# Shaping an antibody Fv against a TusA family sulfurtransferase

The target is a sulfurtransferase of the TusA family from Bacillales, and the sequence used here may represent one domain of the protein.

Target sequence: MSEPTVTESVDARGSYCPGPLMELVKTIKSAQVGDVIEILSNDEGSAKDIPVWVKKMKHELVYRKKVNDYWKIAIRKKH

The binder is an antibody Fv, with starting sequence: VH: EVQLLESGGGLVQPGGSLRLSCAASGFTVSNQLAAWVRQAPGKGLEWVSLLLPYTGKTYYADSVKGRFTISRDNSKNTLFLQMNRLRVEDTAVYFCVRAQSEKTWRLDLWGRGTLVTVSS VL: DIQMTQSPSTLSASVGDRVTMTCRASQTVLYFVAWYQQKPGKAPKLLIYQASNLLSGIPSRFSGSGSGTEFTLTISSLQPDDVATYYCQQSILNLTFGLGTKVEIK

The site comprises the loop from A12 to P18, the strand residues just before it, and two helical stretches, G19 to K29 and D49 to M57. Every structure and binding outcome described here is computed rather than measured.

Heavy-chain residues carry the prefix H:, light-chain residues L:, and target residues none. Numbering is sequential along each chain and follows no antibody scheme. Each variant is built on and compared with the baseline, the best design so far.

## The surface from G14 to K56

The first variant combines H:L52I, L:L30R, L:F32Q and L:S91R. At the start, H:L52 rests against E23, L:L30 against W53 and K56, and L:F32 against C17, P18, L21 and D49, while L:S91 grazes P18 and M22. With these mutations, predicted affinity falls sharply, and no reliable pose emerges. Polar and charged groups may suit this largely nonpolar patch poorly, but no single mutation can be blamed.

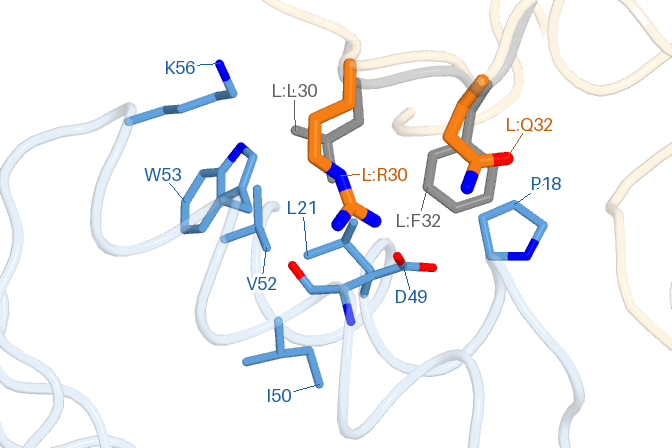
L:L30R and L:F32Q, overlaid on the baseline pose near P18, L21, D49, W53 and K56, with old side chains gray, new ones orange and target residues blue. Each close-up shows one of several predicted models, with close polar atoms joined by dashes; a bond that most other predictions lack is treated as absent in the text.

The next variant carries H:Y54F, L:F32M, L:L93M and L:N94T. Besides L:F32, these affect H:Y54, which lies against G14, L:L93, which meets V25, K26 and K29, and L:N94, which brushes M22 and K26. In this binder, the set greatly reduces predicted binding. The complex cannot be placed with confidence, so contacts offer no explanation.

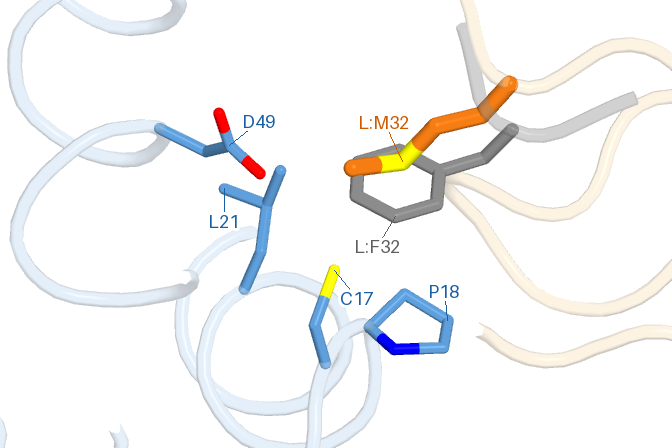
L:F32M beside C17, P18, L21 and D49.

H:L50Q, H:L52G, H:E102L and L:L30F come next. They replace the leucines touching M22, E23 and the W53/K56 pair, plus a glutamate that skims Y16. Under these mutations, computed affinity moves far downward, again without a dependable pose. Altering three packed leucines at once plausibly disturbs too much of the fit.

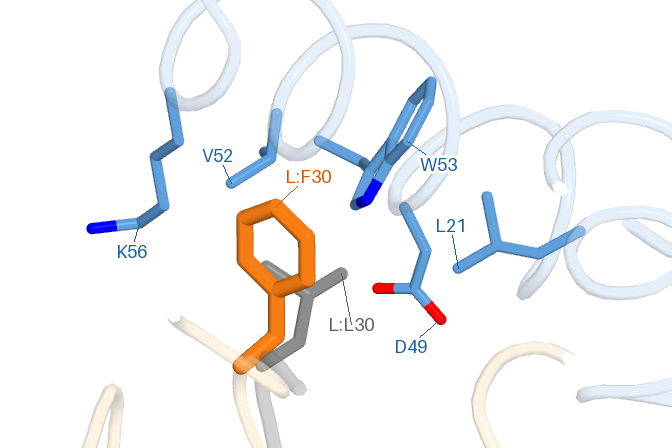
L:L30F, overlaid on the baseline pose near V52, W53 and K56.

L:L30I and L:F32L change only the CDR-L1 residues facing W53 and P18. The predicted affinity conferred by the pair trails the baseline's by a wide margin, and the binding geometry is uncertain. Both replacements are hydrophobic, which suggests that shape matters too: isoleucine branches nearer the backbone, and leucine lacks a flat ring.

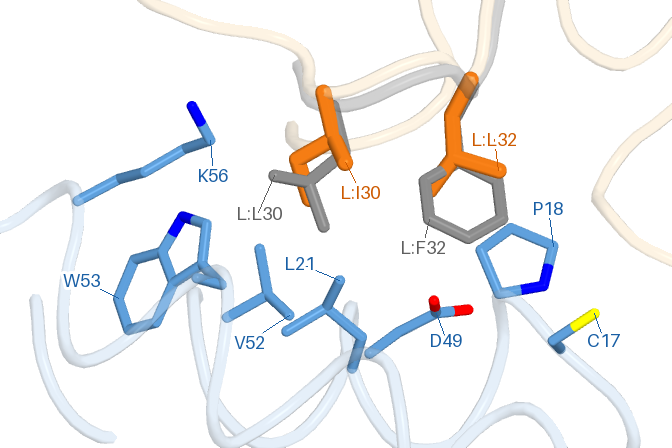
L:L30I and L:F32L, overlaid on the baseline pose near P18, L21, D49 and W53.

## The charged residues E23, K29 and D49

H:K57R alters a lysine that packs against E23 and forms a salt bridge with it, while L:L93D replaces the leucine beside V25, K26 and K29. This variant's affinity is estimated to be much higher than the baseline's, and both mutations are carried forward. H:R57 keeps the salt bridge and adds a hydrogen bond to T27. L:D93 still touches V25 and K29, but also makes a backbone hydrogen bond with K26 and a salt bridge with K29. A carboxylate probably complements this lysine-rich edge better than leucine, although the two mutations share the credit.

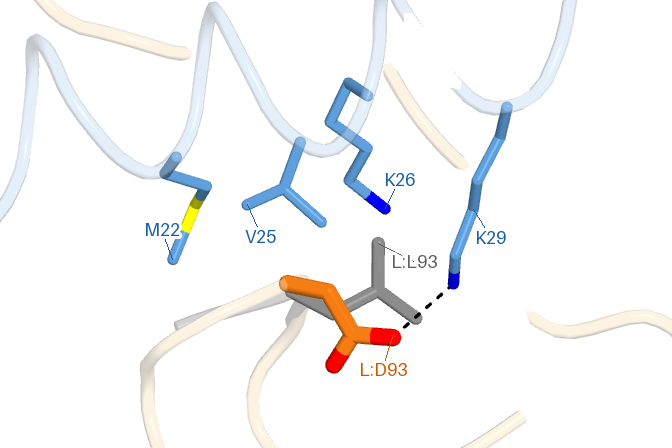
L:L93D with M22, V25, K26 and K29.

L:F32Y adds a hydroxyl to the ring lying against C17, P18, L21 and D49. With this mutation, the binder is predicted to end up binding better, and it becomes the baseline. Tyrosine preserves all that packing and hydrogen bonds to D49, the likely source of the gain. Elsewhere, H:L52 reaches M22 and H:R57 forms a salt bridge with E8.

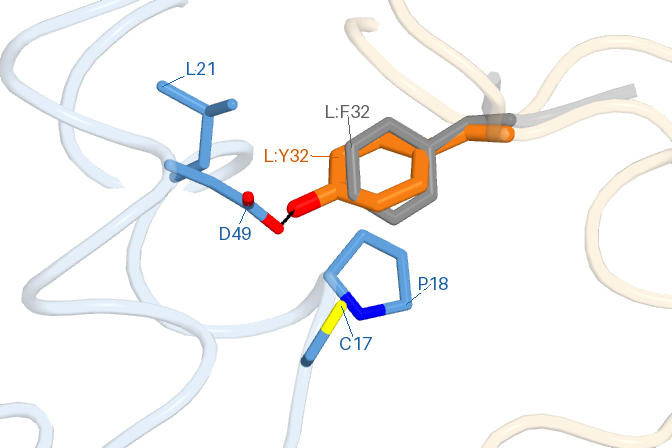
L:F32Y with C17, P18, L21 and D49.

## The region around Y16 and P18

H:W105Y is paired with the reversion L:Y32F. The tryptophan covers C17, P18, G19 and M22 and hydrogen bonds to the Y16 backbone, while the tyrosine supplies the bond to D49. With these two mutations, modelled affinity falls. Both hydrogen bonds disappear, H:Y105 loses C17, and L:F32 retains only C17 and P18. The thinner interface probably accounts for the decline.

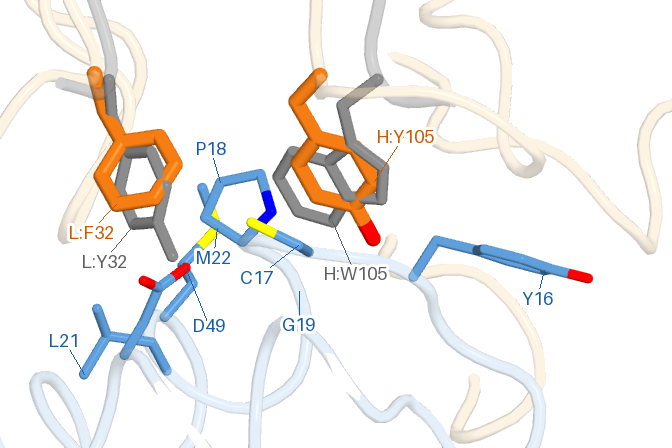
H:W105Y and L:Y32F around Y16, C17, P18, M22 and D49.

The same pair is then joined by H:L52E and H:A99N. In the baseline, H:L52 touches M22 and E23, and H:A99 has no consistent partner. In this binder, the four mutations boost predicted binding, and all are kept. H:E52 hydrogen bonds to S15 and H:N99 to Y16. H:Y105 now spans Y16 through G19 as well as M22, and L:F32 packs as broadly as the tyrosine did. H:R57 gains a bond to the D11 backbone and loses E8, while H:T55 leaves E23.

Since the pair alone is unfavorable, the benefit appears to come from H:L52E, H:A99N or both, perhaps by anchoring the loop so that the rings sit better.

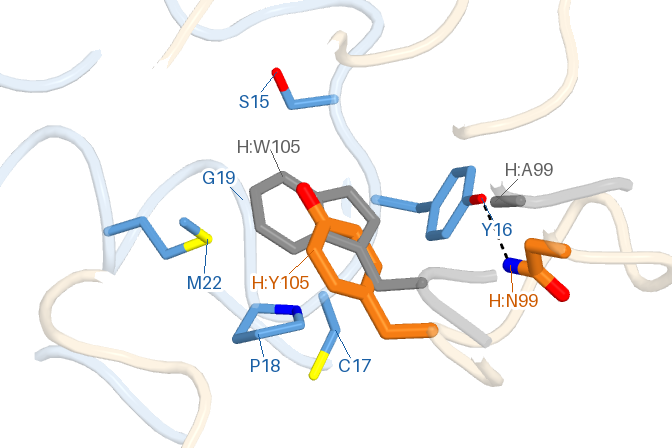
H:W105Y and H:A99N beside S15, Y16, C17, P18 and M22.

H:R57W, H:K103Y, L:S91W and L:I92Y introduce four aromatic side chains. H:R57 engages D11 and E23, and L:I92 touches L21, whereas H:K103 only grazes Y16 and L:S91 only grazes P18 and M22. Under this set, expected affinity moves steeply downward, and no trustworthy pose is found. Crowding and loss of the salt bridge are both possible causes.

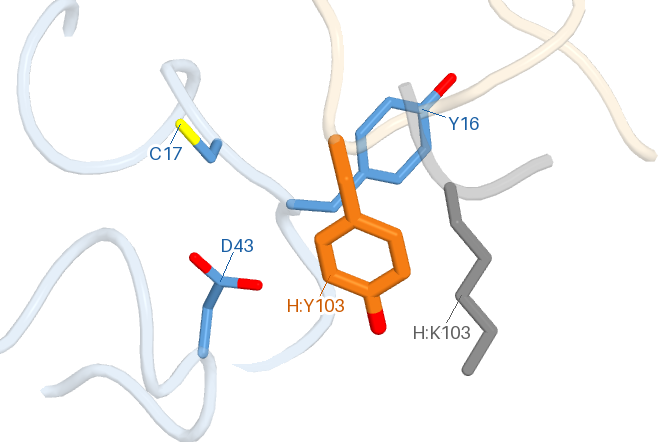
H:K103Y, overlaid on the baseline pose near Y16, C17 and D43.

H:Y105I and L:L30T shrink the tyrosine spanning the loop and the leucine now touching D49, W53 and K56. The computed affinity conferred by these mutations lies far below the baseline's. H:I105 keeps only P18 and L:T30 only W53, although H:E102 settles against Y16. Reduced packing at two places together is a likely cause.

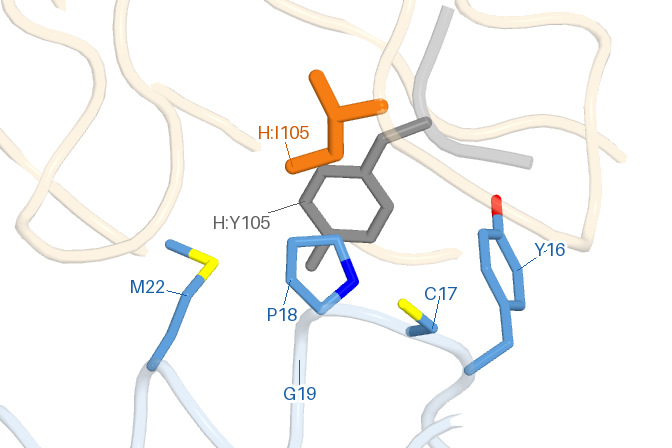
H:Y105I with Y16, C17, P18, G19 and M22.

H:Y59H accompanies H:Y105F, which removes the hydroxyl from the ring over the loop. H:Y59 lies against M22 and K26 and hydrogen bonds to E23. This variant's affinity is estimated to be close to the baseline's, so it is not adopted. H:H59 retains only K26, H:F105 retains Y16 and P18, and H:E52 sits near the like-charged E23. The contacts do not explain why these losses cost so little.

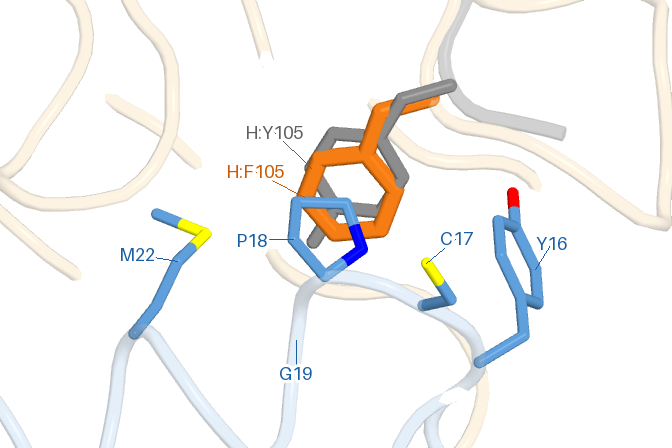
H:Y105F with Y16, C17, P18, G19 and M22.

H:R57E reverses the charge facing E23, and H:Y105L replaces the ring over P18 with a branched chain. With this pair, the binder is predicted to end up binding far worse, and its position is unresolved. Repulsion between H:E57 and E23 is a reasonable suspect, though the leucine may contribute.

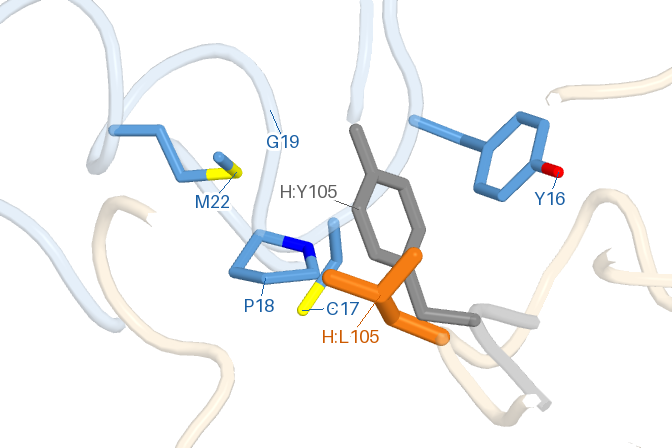
H:Y105L, overlaid on the baseline pose near Y16, C17, P18 and M22.

H:Y105M alone exchanges that ring, with its contacts from Y16 to M22, for a flexible chain. With this mutation, predicted affinity holds about steady, and the baseline stays. H:M105 packs against P18, and its backbone hydrogen bonds to that of C17, perhaps offsetting the lost packing. An aromatic ring therefore seems dispensable here.

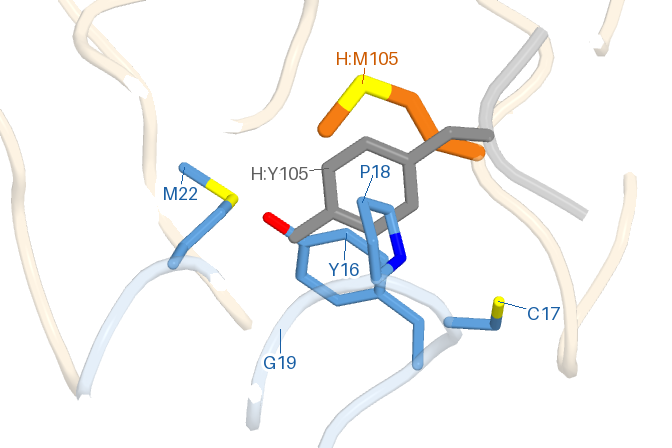
H:Y105M with Y16, C17, P18, G19 and M22.

H:R57K, together with H:Y105F, keeps a positive charge at the position that engages D11 and E23. In this binder, the pair strongly reduces modelled binding. H:K57 finds no lasting partner, H:F105 merely brushes C17, and H:Y59 loses M22. Because H:Y105F is tolerated alongside H:Y59H, suspicion falls on the lysine, which lacks arginine's broad hydrogen-bonding group.

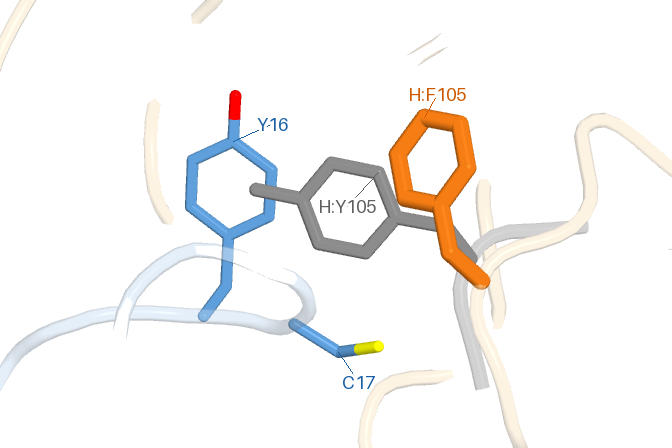
H:Y105F near Y16 and C17, with the baseline overlaid on the variant's pose.

## The M22–K29 helix and the neighboring loop

H:L50D puts a carboxylate in place of the leucine resting on M22. Under this mutation, predicted affinity moves far downward. H:D50 makes only glancing contact with K26, H:Y59 also loses M22, and H:R57 loses its bond to D11 and its packing on E23. H:K103 gains Y16, but H:E52 lies close to E23. Methionine offers nothing to compensate a charge, so it probably needs a nonpolar partner.

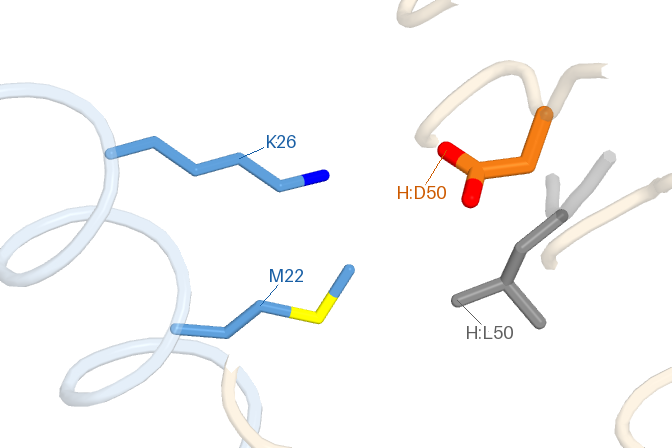
H:L50D with M22 and K26.

L:D93Q neutralizes the residue that touches V25 and forms a salt bridge with K29. The expected affinity conferred by this mutation falls well short of the baseline's. L:Q93 has no stable target contact, though H:L33 picks up Y16. This isolated change supports a role for the negative charge, since both leucine and glutamine occur in less favorable designs.

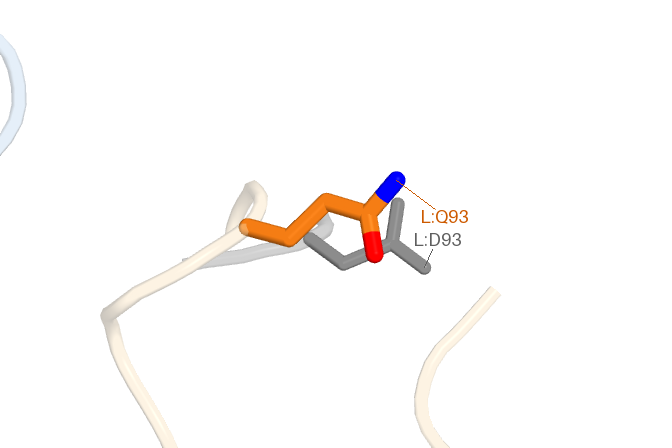
L:D93Q, with the baseline overlaid on the variant's pose and no target residue near enough to draw.

H:P53R replaces a CDR-H2 proline that lies against Y16. This variant's affinity is estimated to be much lower than the baseline's, with no convincing pose. Proline may both shape the antibody loop and give Y16 a compact surface, which a long, charged arginine would not.

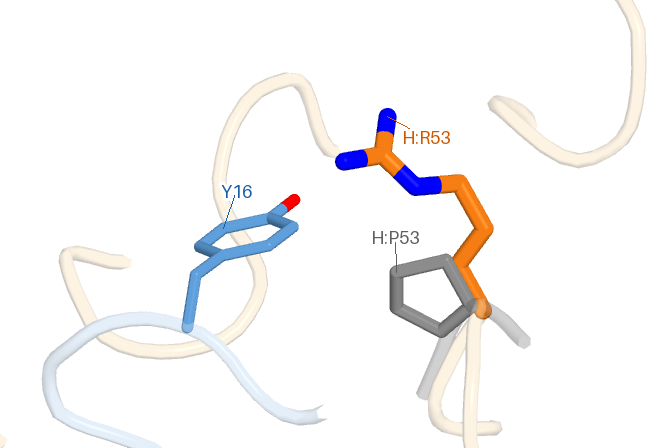
H:P53R, overlaid on the baseline pose beside Y16.

H:E102K reverses the charge of a CDR-H3 residue that scarcely reaches Y16. With this mutation, the binder is predicted to end up binding about as well as before, and the baseline is retained. H:K102 is just as peripheral, which probably explains why its charge matters little.

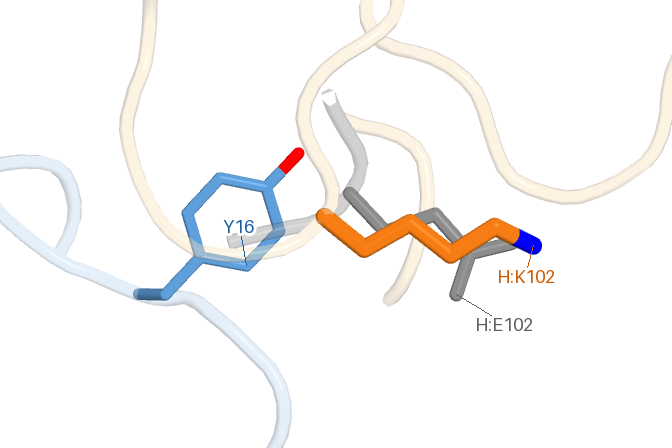
H:E102K beside Y16.

## The whole interface

The best design carries H:L52E, H:K57R, H:A99N, H:W105Y and L:L93D, with L:F32 back to its original identity. It is predicted to bind far better than the starting Fv, through a confidently modelled interface.

Its sequence is: VH: EVQLLESGGGLVQPGGSLRLSCAASGFTVSNQLAAWVRQAPGKGLEWVSLLEPYTGRTYYADSVKGRFTISRDNSKNTLFLQMNRLRVEDTAVYFCVRNQSEKTYRLDLWGRGTLVTVSS VL: DIQMTQSPSTLSASVGDRVTMTCRASQTVLYFVAWYQQKPGKAPKLLIYQASNLLSGIPSRFSGSGSGTEFTLTISSLQPDDVATYYCQQSIDNLTFGLGTKVEIK

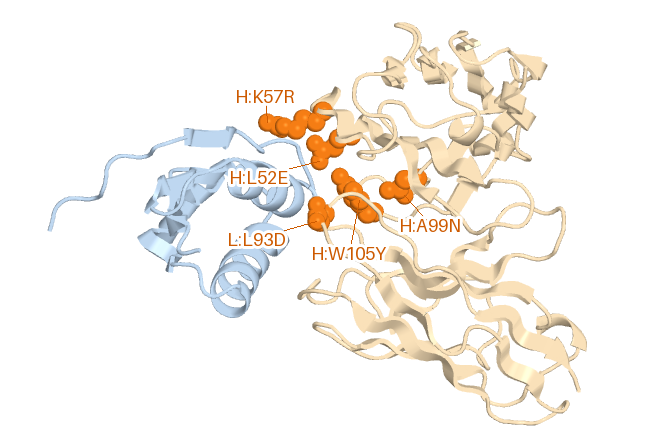
The final complex, with the target pale blue, the binder pale orange and side chains that differ from the start as orange spheres.

## What this target wants from a binder

The predictions favor a nonpolar center, with H:L50 against M22 and an aromatic ring at L:32 over C17, P18 and L21. Tyrosine improves on phenylalanine there in the one background where it is tested alone. H:Y105 covers the loop broadly, though methionine does about as well. L:L30 beside W53 seems worth preserving, although it is only ever changed along with other residues.

Around this center, the models favor matched polar partners: arginine at H:57 for E23 and the D11 backbone, aspartate at L:93 for K29, and, as a pair, H:E52 and H:N99 for S15 and Y16. They also favor keeping proline at H:53, while H:102 accepts either charge.

The changes to avoid, by these predictions, are an acid against M22, loss of the charge facing K29 and arginine at H:53. Replacing H:R57, shortening the side chains at H:105 and L:30 together, and adding several bulky rings at once also accompany large predicted losses.